Client: The target is the CBM6 domain-containing protein from Melissococcus plutonius.

Target sequence: MQLGADQAYGGSVYQEIQLPKGKYHFCLDKNSLGDLDIAKVIIQDGKRKTYEFSLKEKTNGWQTKEWKDIEITSGKAKIGLYVKSKTGGHYLKIDNLSLTKQTDE

Starting minibinder: STLYLEVPVPPGTTVGVPLDFAGELVRLRIRRERDRNRATVIVRFSDGRERVLDLRSERDDGIIRLRIVLKSGSVIPVVIQ

Co-folded model of the target and the binder:
């Protein structure tokens, strides 16, 4: 997944999914050269709790990011990537997104 | 001016893509068919006009690839590769 432009831009990519209640493990790979004004993932448990994860850190190539203990109680989640750049030539690249129910008792 | 977008859209799902590009607000909805390698992109412009594009993925990888081109102060049709 990639979003970027040759001038200032903003954008988001979102999807709503239905999934069993539980605790979730969220992973992605990102590649960012920095200088984005907004770069984040939002995971929203229905109309309830919102989780926000920053992706603004510059990476030297592809890096895996993960977050654990994301509680879904509504049976659905909205997952969104949000990007804004005040200048052109700044891209955010994301790959291997997964939201996996944690296997515990 | 060009905005480049690559989005994985699983079969039978819809992905929303609101964009702010070159001062223009454009809302995309990308709906991928469950049973065929086809997608529909609904482009809603800030003035309320809609444009509908029917797409076939160039690869069978579930990724929709779009360019959004700005021409003469107007947001111009999405070109698919």

Consultant: Every structure and binding outcome here is a computed prediction rather than a measurement.

Client: Does P18D make the binder stick better to the target?

Consultant: Yes, predicted binding improves. In the binder's second strand, Pro18 makes a backbone hydrogen bond with target Ser12 and rests against Ser12 and Tyr14. Asp18 keeps the backbone bond and the Tyr14 contact, and adds a hydrogen bond to Tyr14. That bond may help, as may removing a proline, which suits strands poorly. This mutant becomes the baseline.

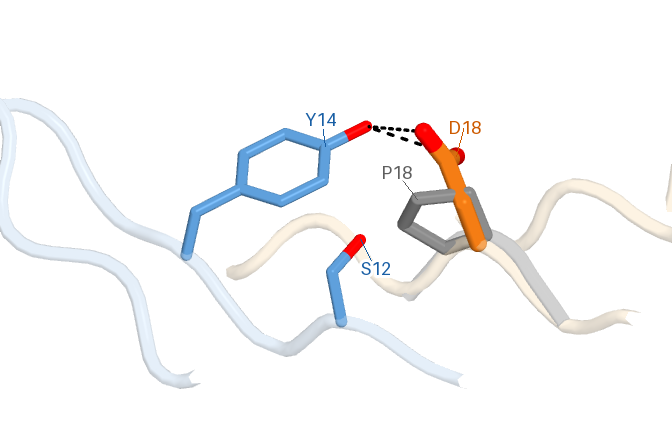
P18D beside target Ser12 and Tyr14, with the old side chain gray, the new one orange and target residues blue. Each close-up shows one of several predicted models, with close polar atoms joined by dashes; the text goes by what most predictions agree on, which may be fewer bonds.

Client: Is this binder improved by G16I/D18N?

Consultant: It appears not; predicted binding hardly changes, so the baseline stays. Ile16 keeps glycine's backbone bond to target Tyr14 and adds side-chain contact. Asn18 hydrogen-bonds to target Ser12 instead of Tyr14, which bonds to binder Arg27, while binder Thr13 loses its bond to target Gln15. Gains and losses may cancel.

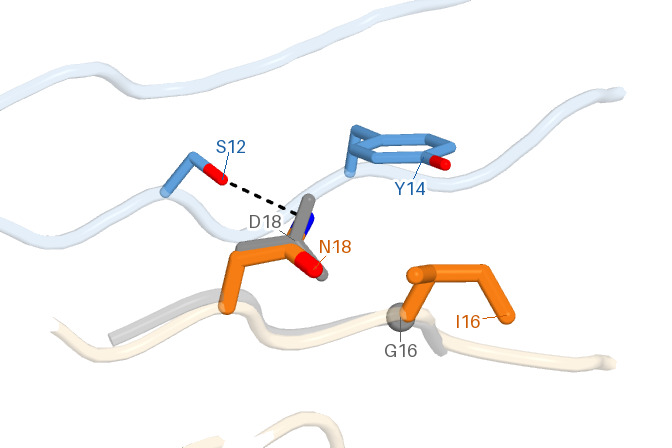
G16I/D18N with target Ser12 and Tyr14.

Client: Does T2Y/F21L represent an improvement?

Consultant: No, modelled binding is neither better nor worse, and neither mutation is kept. In the first strand, Tyr2 preserves threonine's backbone bonds to target Asp6 and also leans against it. The smaller Leu21 retains phenylalanine's contact with target Gln7 but loses Ala5. Binder Ala22 gains Gln7 contact and a backbone bond to target Ala8, perhaps compensating.

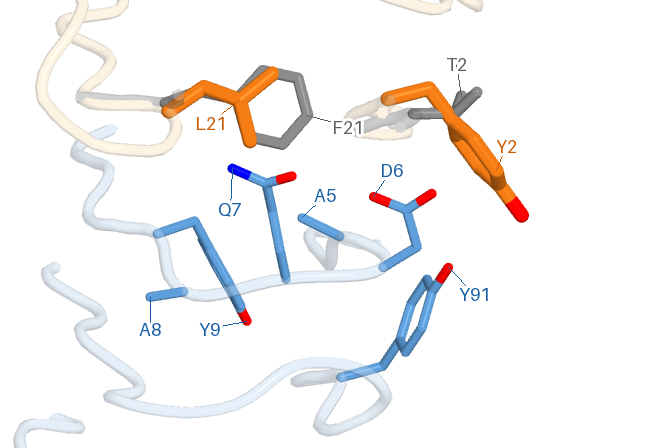
T2Y/F21L with target Ala5, Asp6, Gln7, Ala8, Tyr9 and Tyr91.

Client: Assess whether V75E damages binding.

Consultant: It does; predicted binding suffers, and the mutation is dropped. Neither residue at this position in the binder's seventh strand touches the target consistently, so contacts don't explain it. Glutamate favors strands less than valine and might unsettle the fold.

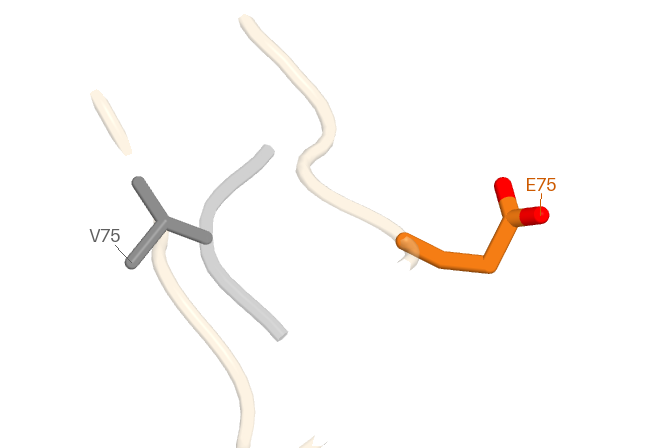
V75E, with the old binder laid onto the new pose and no target residue near enough to draw.

Client: With L5F/F21W, would the binder hold on more firmly?

Consultant: No, far less firmly in the prediction, so the baseline stands. Phe5 keeps leucine's contact with target Leu3 and reaches Val13, while Trp21 keeps target Gln7 but loses Ala5. Binder Leu3 separates from target Leu3, and binder Thr13 loses its bond to target Gln15. The larger rings may crowd the hydrophobic interface, though neither can be blamed individually.

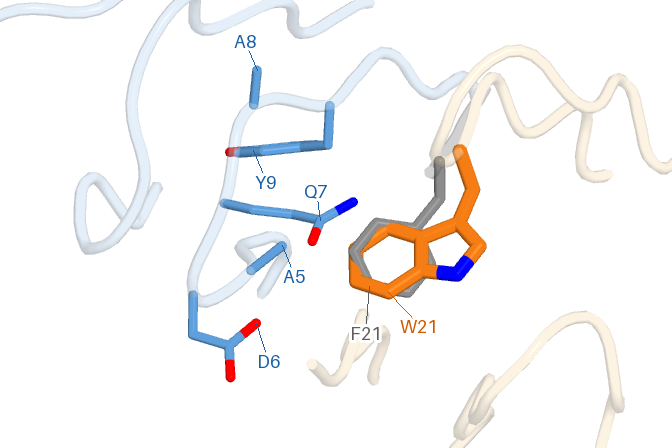
F21W with target Ala5, Asp6, Gln7, Ala8 and Tyr9.

Client: Does G16N/L19I make it stick better?

Consultant: No, computed binding stays roughly where it was, as does the baseline. Asn16 adds contact with target Tyr14 and retains the backbone bond. Ile19, like leucine, only grazes target Gly10 and Gly11, and it no longer brushes target Leu3. Binder Leu5 gains target Val13, but binder Thr13 and Val15 let go of target Gln15. Again, filling position 16 brings no evident net gain.

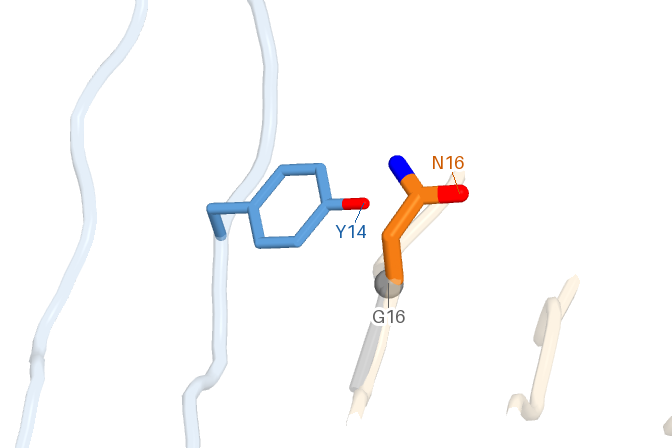
G16N beside target Tyr14.

Client: Is the binder improved by Y4S/P8Y?

Consultant: It appears not; predicted binding worsens, and the pair is discarded. In the first strand, Ser4 keeps the backbone bond to target Gly4 but lacks the ring that lay against Gln2. Tyr8 loses proline's contact with target Met1, and binder Thr13 loses its bond to target Gln15. Reduced packing along this strand is a plausible cause, with either mutation contributing.

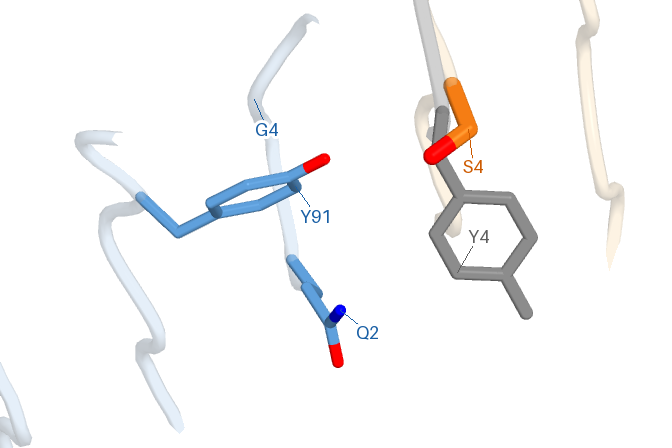
Y4S with target Gln2, Gly4 and Tyr91.

Client: Does A22F represent an improvement?

Consultant: No, it is a large predicted regression and is not kept. Ala22, in the loop after the binder's second strand, only skims target Gln7 and Ala8, whereas Phe22 presses against Gln7. The added contact doesn't explain the loss, but a bulky ring may fit poorly beside this polar target loop.

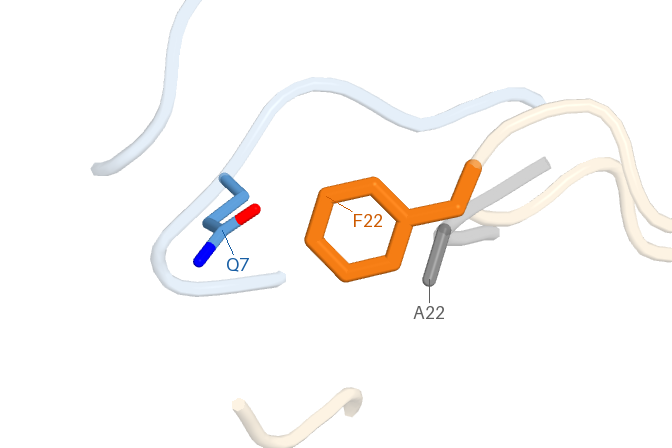
A22F beside target Gln7.

Client: Assess whether S1L damages binding.

Consultant: It does; modelled binding suffers badly, so serine stays. At the binder's tip, Ser1 lies lightly against target Asp6 and Gln7. Leu1 makes fuller contact with Gln7, and binder Phe21 loses its own. I infer that a small polar residue suits these polar neighbors better than a larger, greasy one.

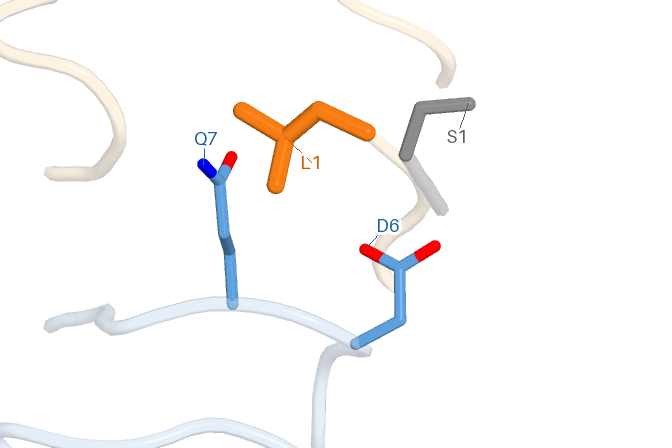
S1L with target Asp6 and Gln7.

Client: With T2N/S72N, would it hold on more firmly?

Consultant: Yes, it is predicted to hold more firmly, and both mutations join P18D in the baseline. Asn2 makes the same backbone bonds to target Asp6 as threonine. Loop position 72 has no lasting target contact before or after, and binder Val7 loosens from target Val13. The contacts don't explain the gain, and neither mutation can take sole credit.

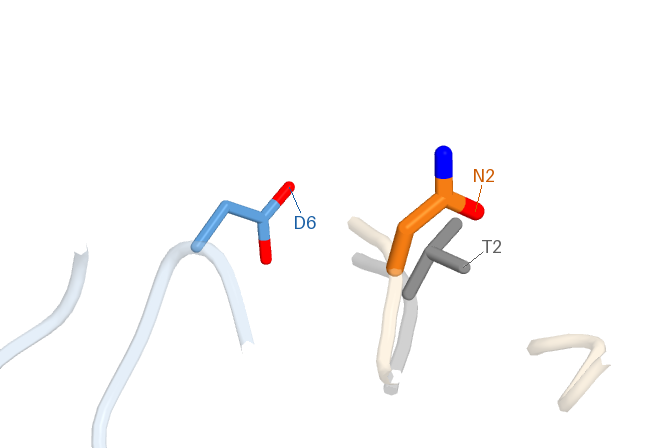
T2N beside target Asp6.

Client: Does D20W make it stick better?

Consultant: No, it makes predicted binding worse and is dropped. Asp20, in the second strand, sits against target Gly10 and shares a backbone bond with it. Trp20 keeps both interactions and spreads over target Ala8 and Tyr9. Despite the wider coverage, this spot may accommodate a large ring poorly.

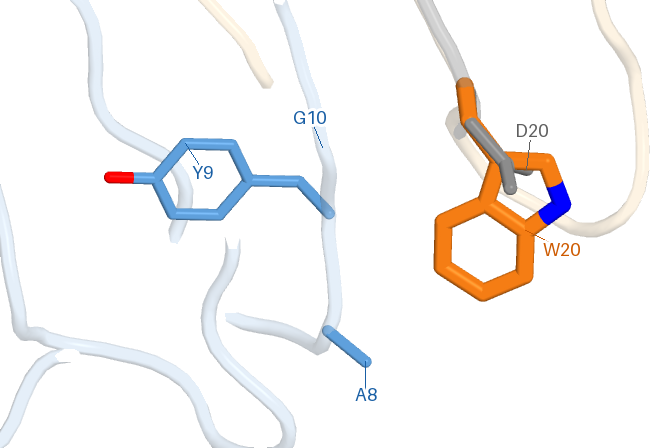
D20W with target Ala8, Tyr9 and Gly10.

Client: Is the binder improved by P77R?

Consultant: It appears so in the prediction, and P77R enters the baseline. Neither residue engages the target consistently, and binder Phe21 loses contact with target Gln7, so contacts offer no explanation. Replacing proline restores a backbone NH in the seventh strand, which might steady the binder's own sheet.

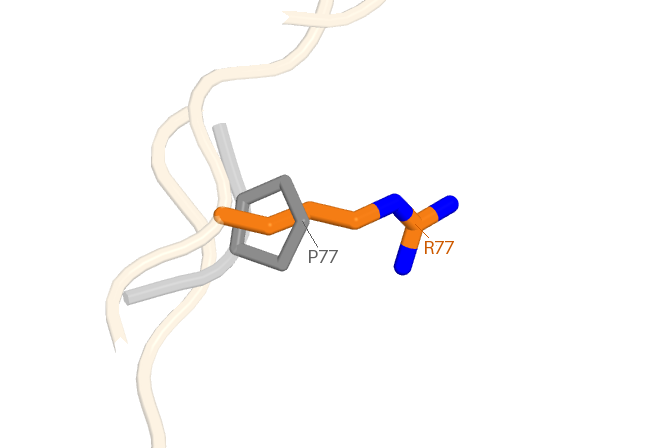
P77R, with no target residue near enough to draw.

Client: Does E6K represent an improvement?

Consultant: No, computed binding is neither better nor worse, so Glu6 stays. Lys6 loses glutamate's side-chain contact with target Gln2 but keeps the backbone pairing. Tolerance of a charge reversal suggests that the backbone matters most at this first-strand position.

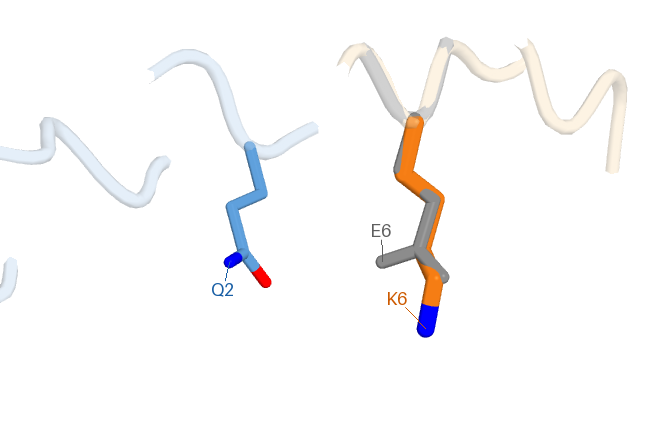
E6K beside target Gln2.

Client: Assess whether D20S damages binding.

Consultant: It doesn't; predicted binding is stable, and the baseline is unchanged. Ser20 reproduces aspartate's backbone bond and contact with target Gly10. Taken with the tryptophan result, this suggests that a small polar side chain suffices and the charge is dispensable.

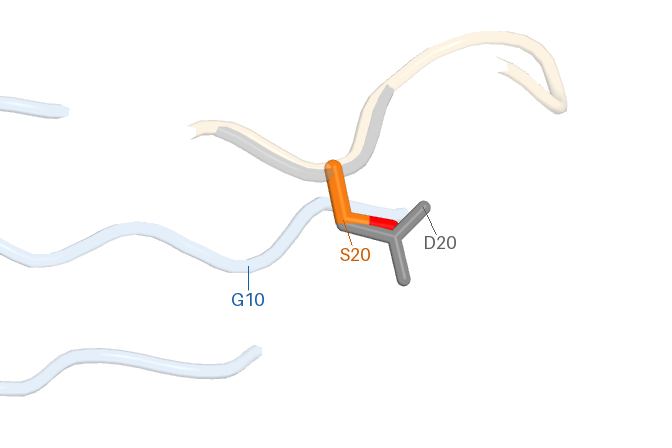
D20S beside target Gly10.

Client: With V17L, would it hold on more firmly?

Consultant: No, less firmly in the model, so Val17 remains. Both side chains meet target Val13 from the second strand. Binder Ser1 gains a hydrogen bond to target Gln7 and binder Phe21 reaches target Tyr9, but binder Leu3 loses target Leu3. The longer leucine may shift the hydrophobic packing unfavorably.

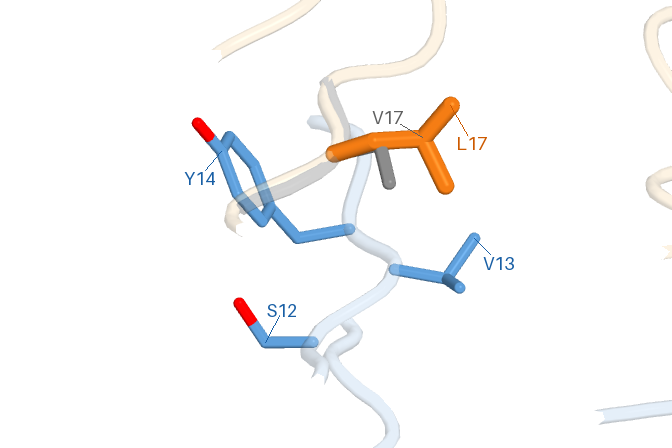
V17L with target Ser12, Val13 and Tyr14.

Client: Does V7T/V17T make it stick better?

Consultant: No, predicted binding stays about level, and the pair is not adopted. Thr7 grazes target Val13, as valine did, and also Met1. Thr17 keeps its contact with target Val13 and hydrogen-bonds to the backbone of Ser12. Binder Leu19 gains target Leu3, while binder Glu6 loses side-chain contact with target Gln2. Threonine shares valine's compact, branched shape, which may be why it is tolerated at 17 where leucine is not.

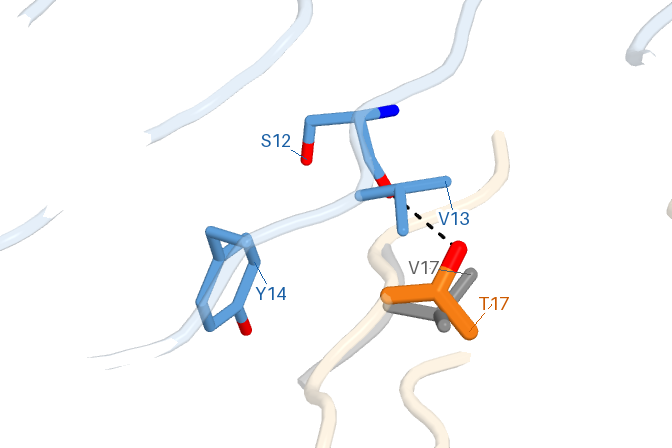
V17T with target Ser12, Val13 and Tyr14.

Client: Is the binder improved by V15E?

Consultant: It appears not; modelled binding worsens, so valine stays. In the second strand, Val15 rests against target Gln15. Glu15 meets target Val13 and Tyr14 instead, and binder Glu6 picks up target Met1. A charge beside these largely nonpolar side chains may be costly.

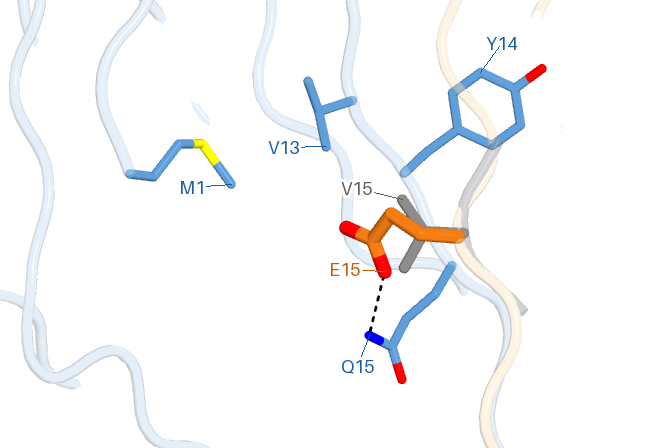
V15E with target Met1, Val13, Tyr14 and Gln15.

Client: Does E6D represent an improvement?

Consultant: No, predicted binding is essentially unchanged, and the baseline holds. The shorter Asp6 keeps the backbone pairing with target Gln2, although both it and binder Tyr4 lose side-chain contact there. As with lysine, that packing seems dispensable.

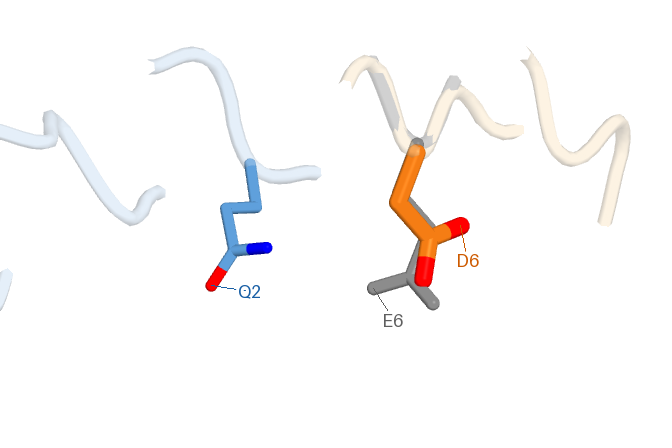
E6D beside target Gln2.

Client: Which design is best overall?

Consultant: The one carrying T2N/P18D/S72N/P77R, which is predicted to bind far better than the start and has a confidently modelled interface.

Final sequence: SNLYLEVPVPPGTTVGVDLDFAGELVRLRIRRERDRNRATVIVRFSDGRERVLDLRSERDDGIIRLRIVLKNGSVIRVVIQ

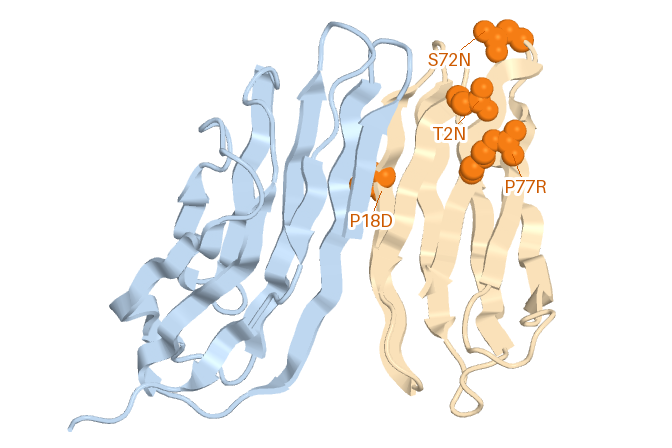
The final complex, with the target pale blue, the binder pale orange and side chains that differ from the start as orange spheres.

Client: What does this target want from a binder?

Consultant: The predictions favor two binder strands paired with the target's backbone. Binder positions 2, 4 and 6 bond to target Asp6, Gly4 and Gln2, and positions 16, 18 and 20 to target Tyr14, Ser12 and Gly10. Several of these tolerate different side chains, especially position 6. Aspartate is favored over proline at 18, beside target Tyr14, and a small polar residue suits 20.

The predictions also favor closely fitted hydrophobic packing. Binder Leu3 and Leu5 meet target Leu3, binder Phe21 meets target Ala5, and a compact, branched residue at 17 meets target Val13. Binder Val15 is worth keeping, as are Tyr4 and Pro8, though those two are only changed together. Away from the interface, arginine is favored over proline at 77, while Asn72 is supported only alongside Asn2.

They disfavor bulky hydrophobic residues at binder positions 1, 20 and 22, near the target's Asp6 to Gly10 stretch, along with larger rings at 5 and 21 together, leucine at 17, and glutamate at 15 or 75. On this target, extra contact alone is a poor guide to predicted binding.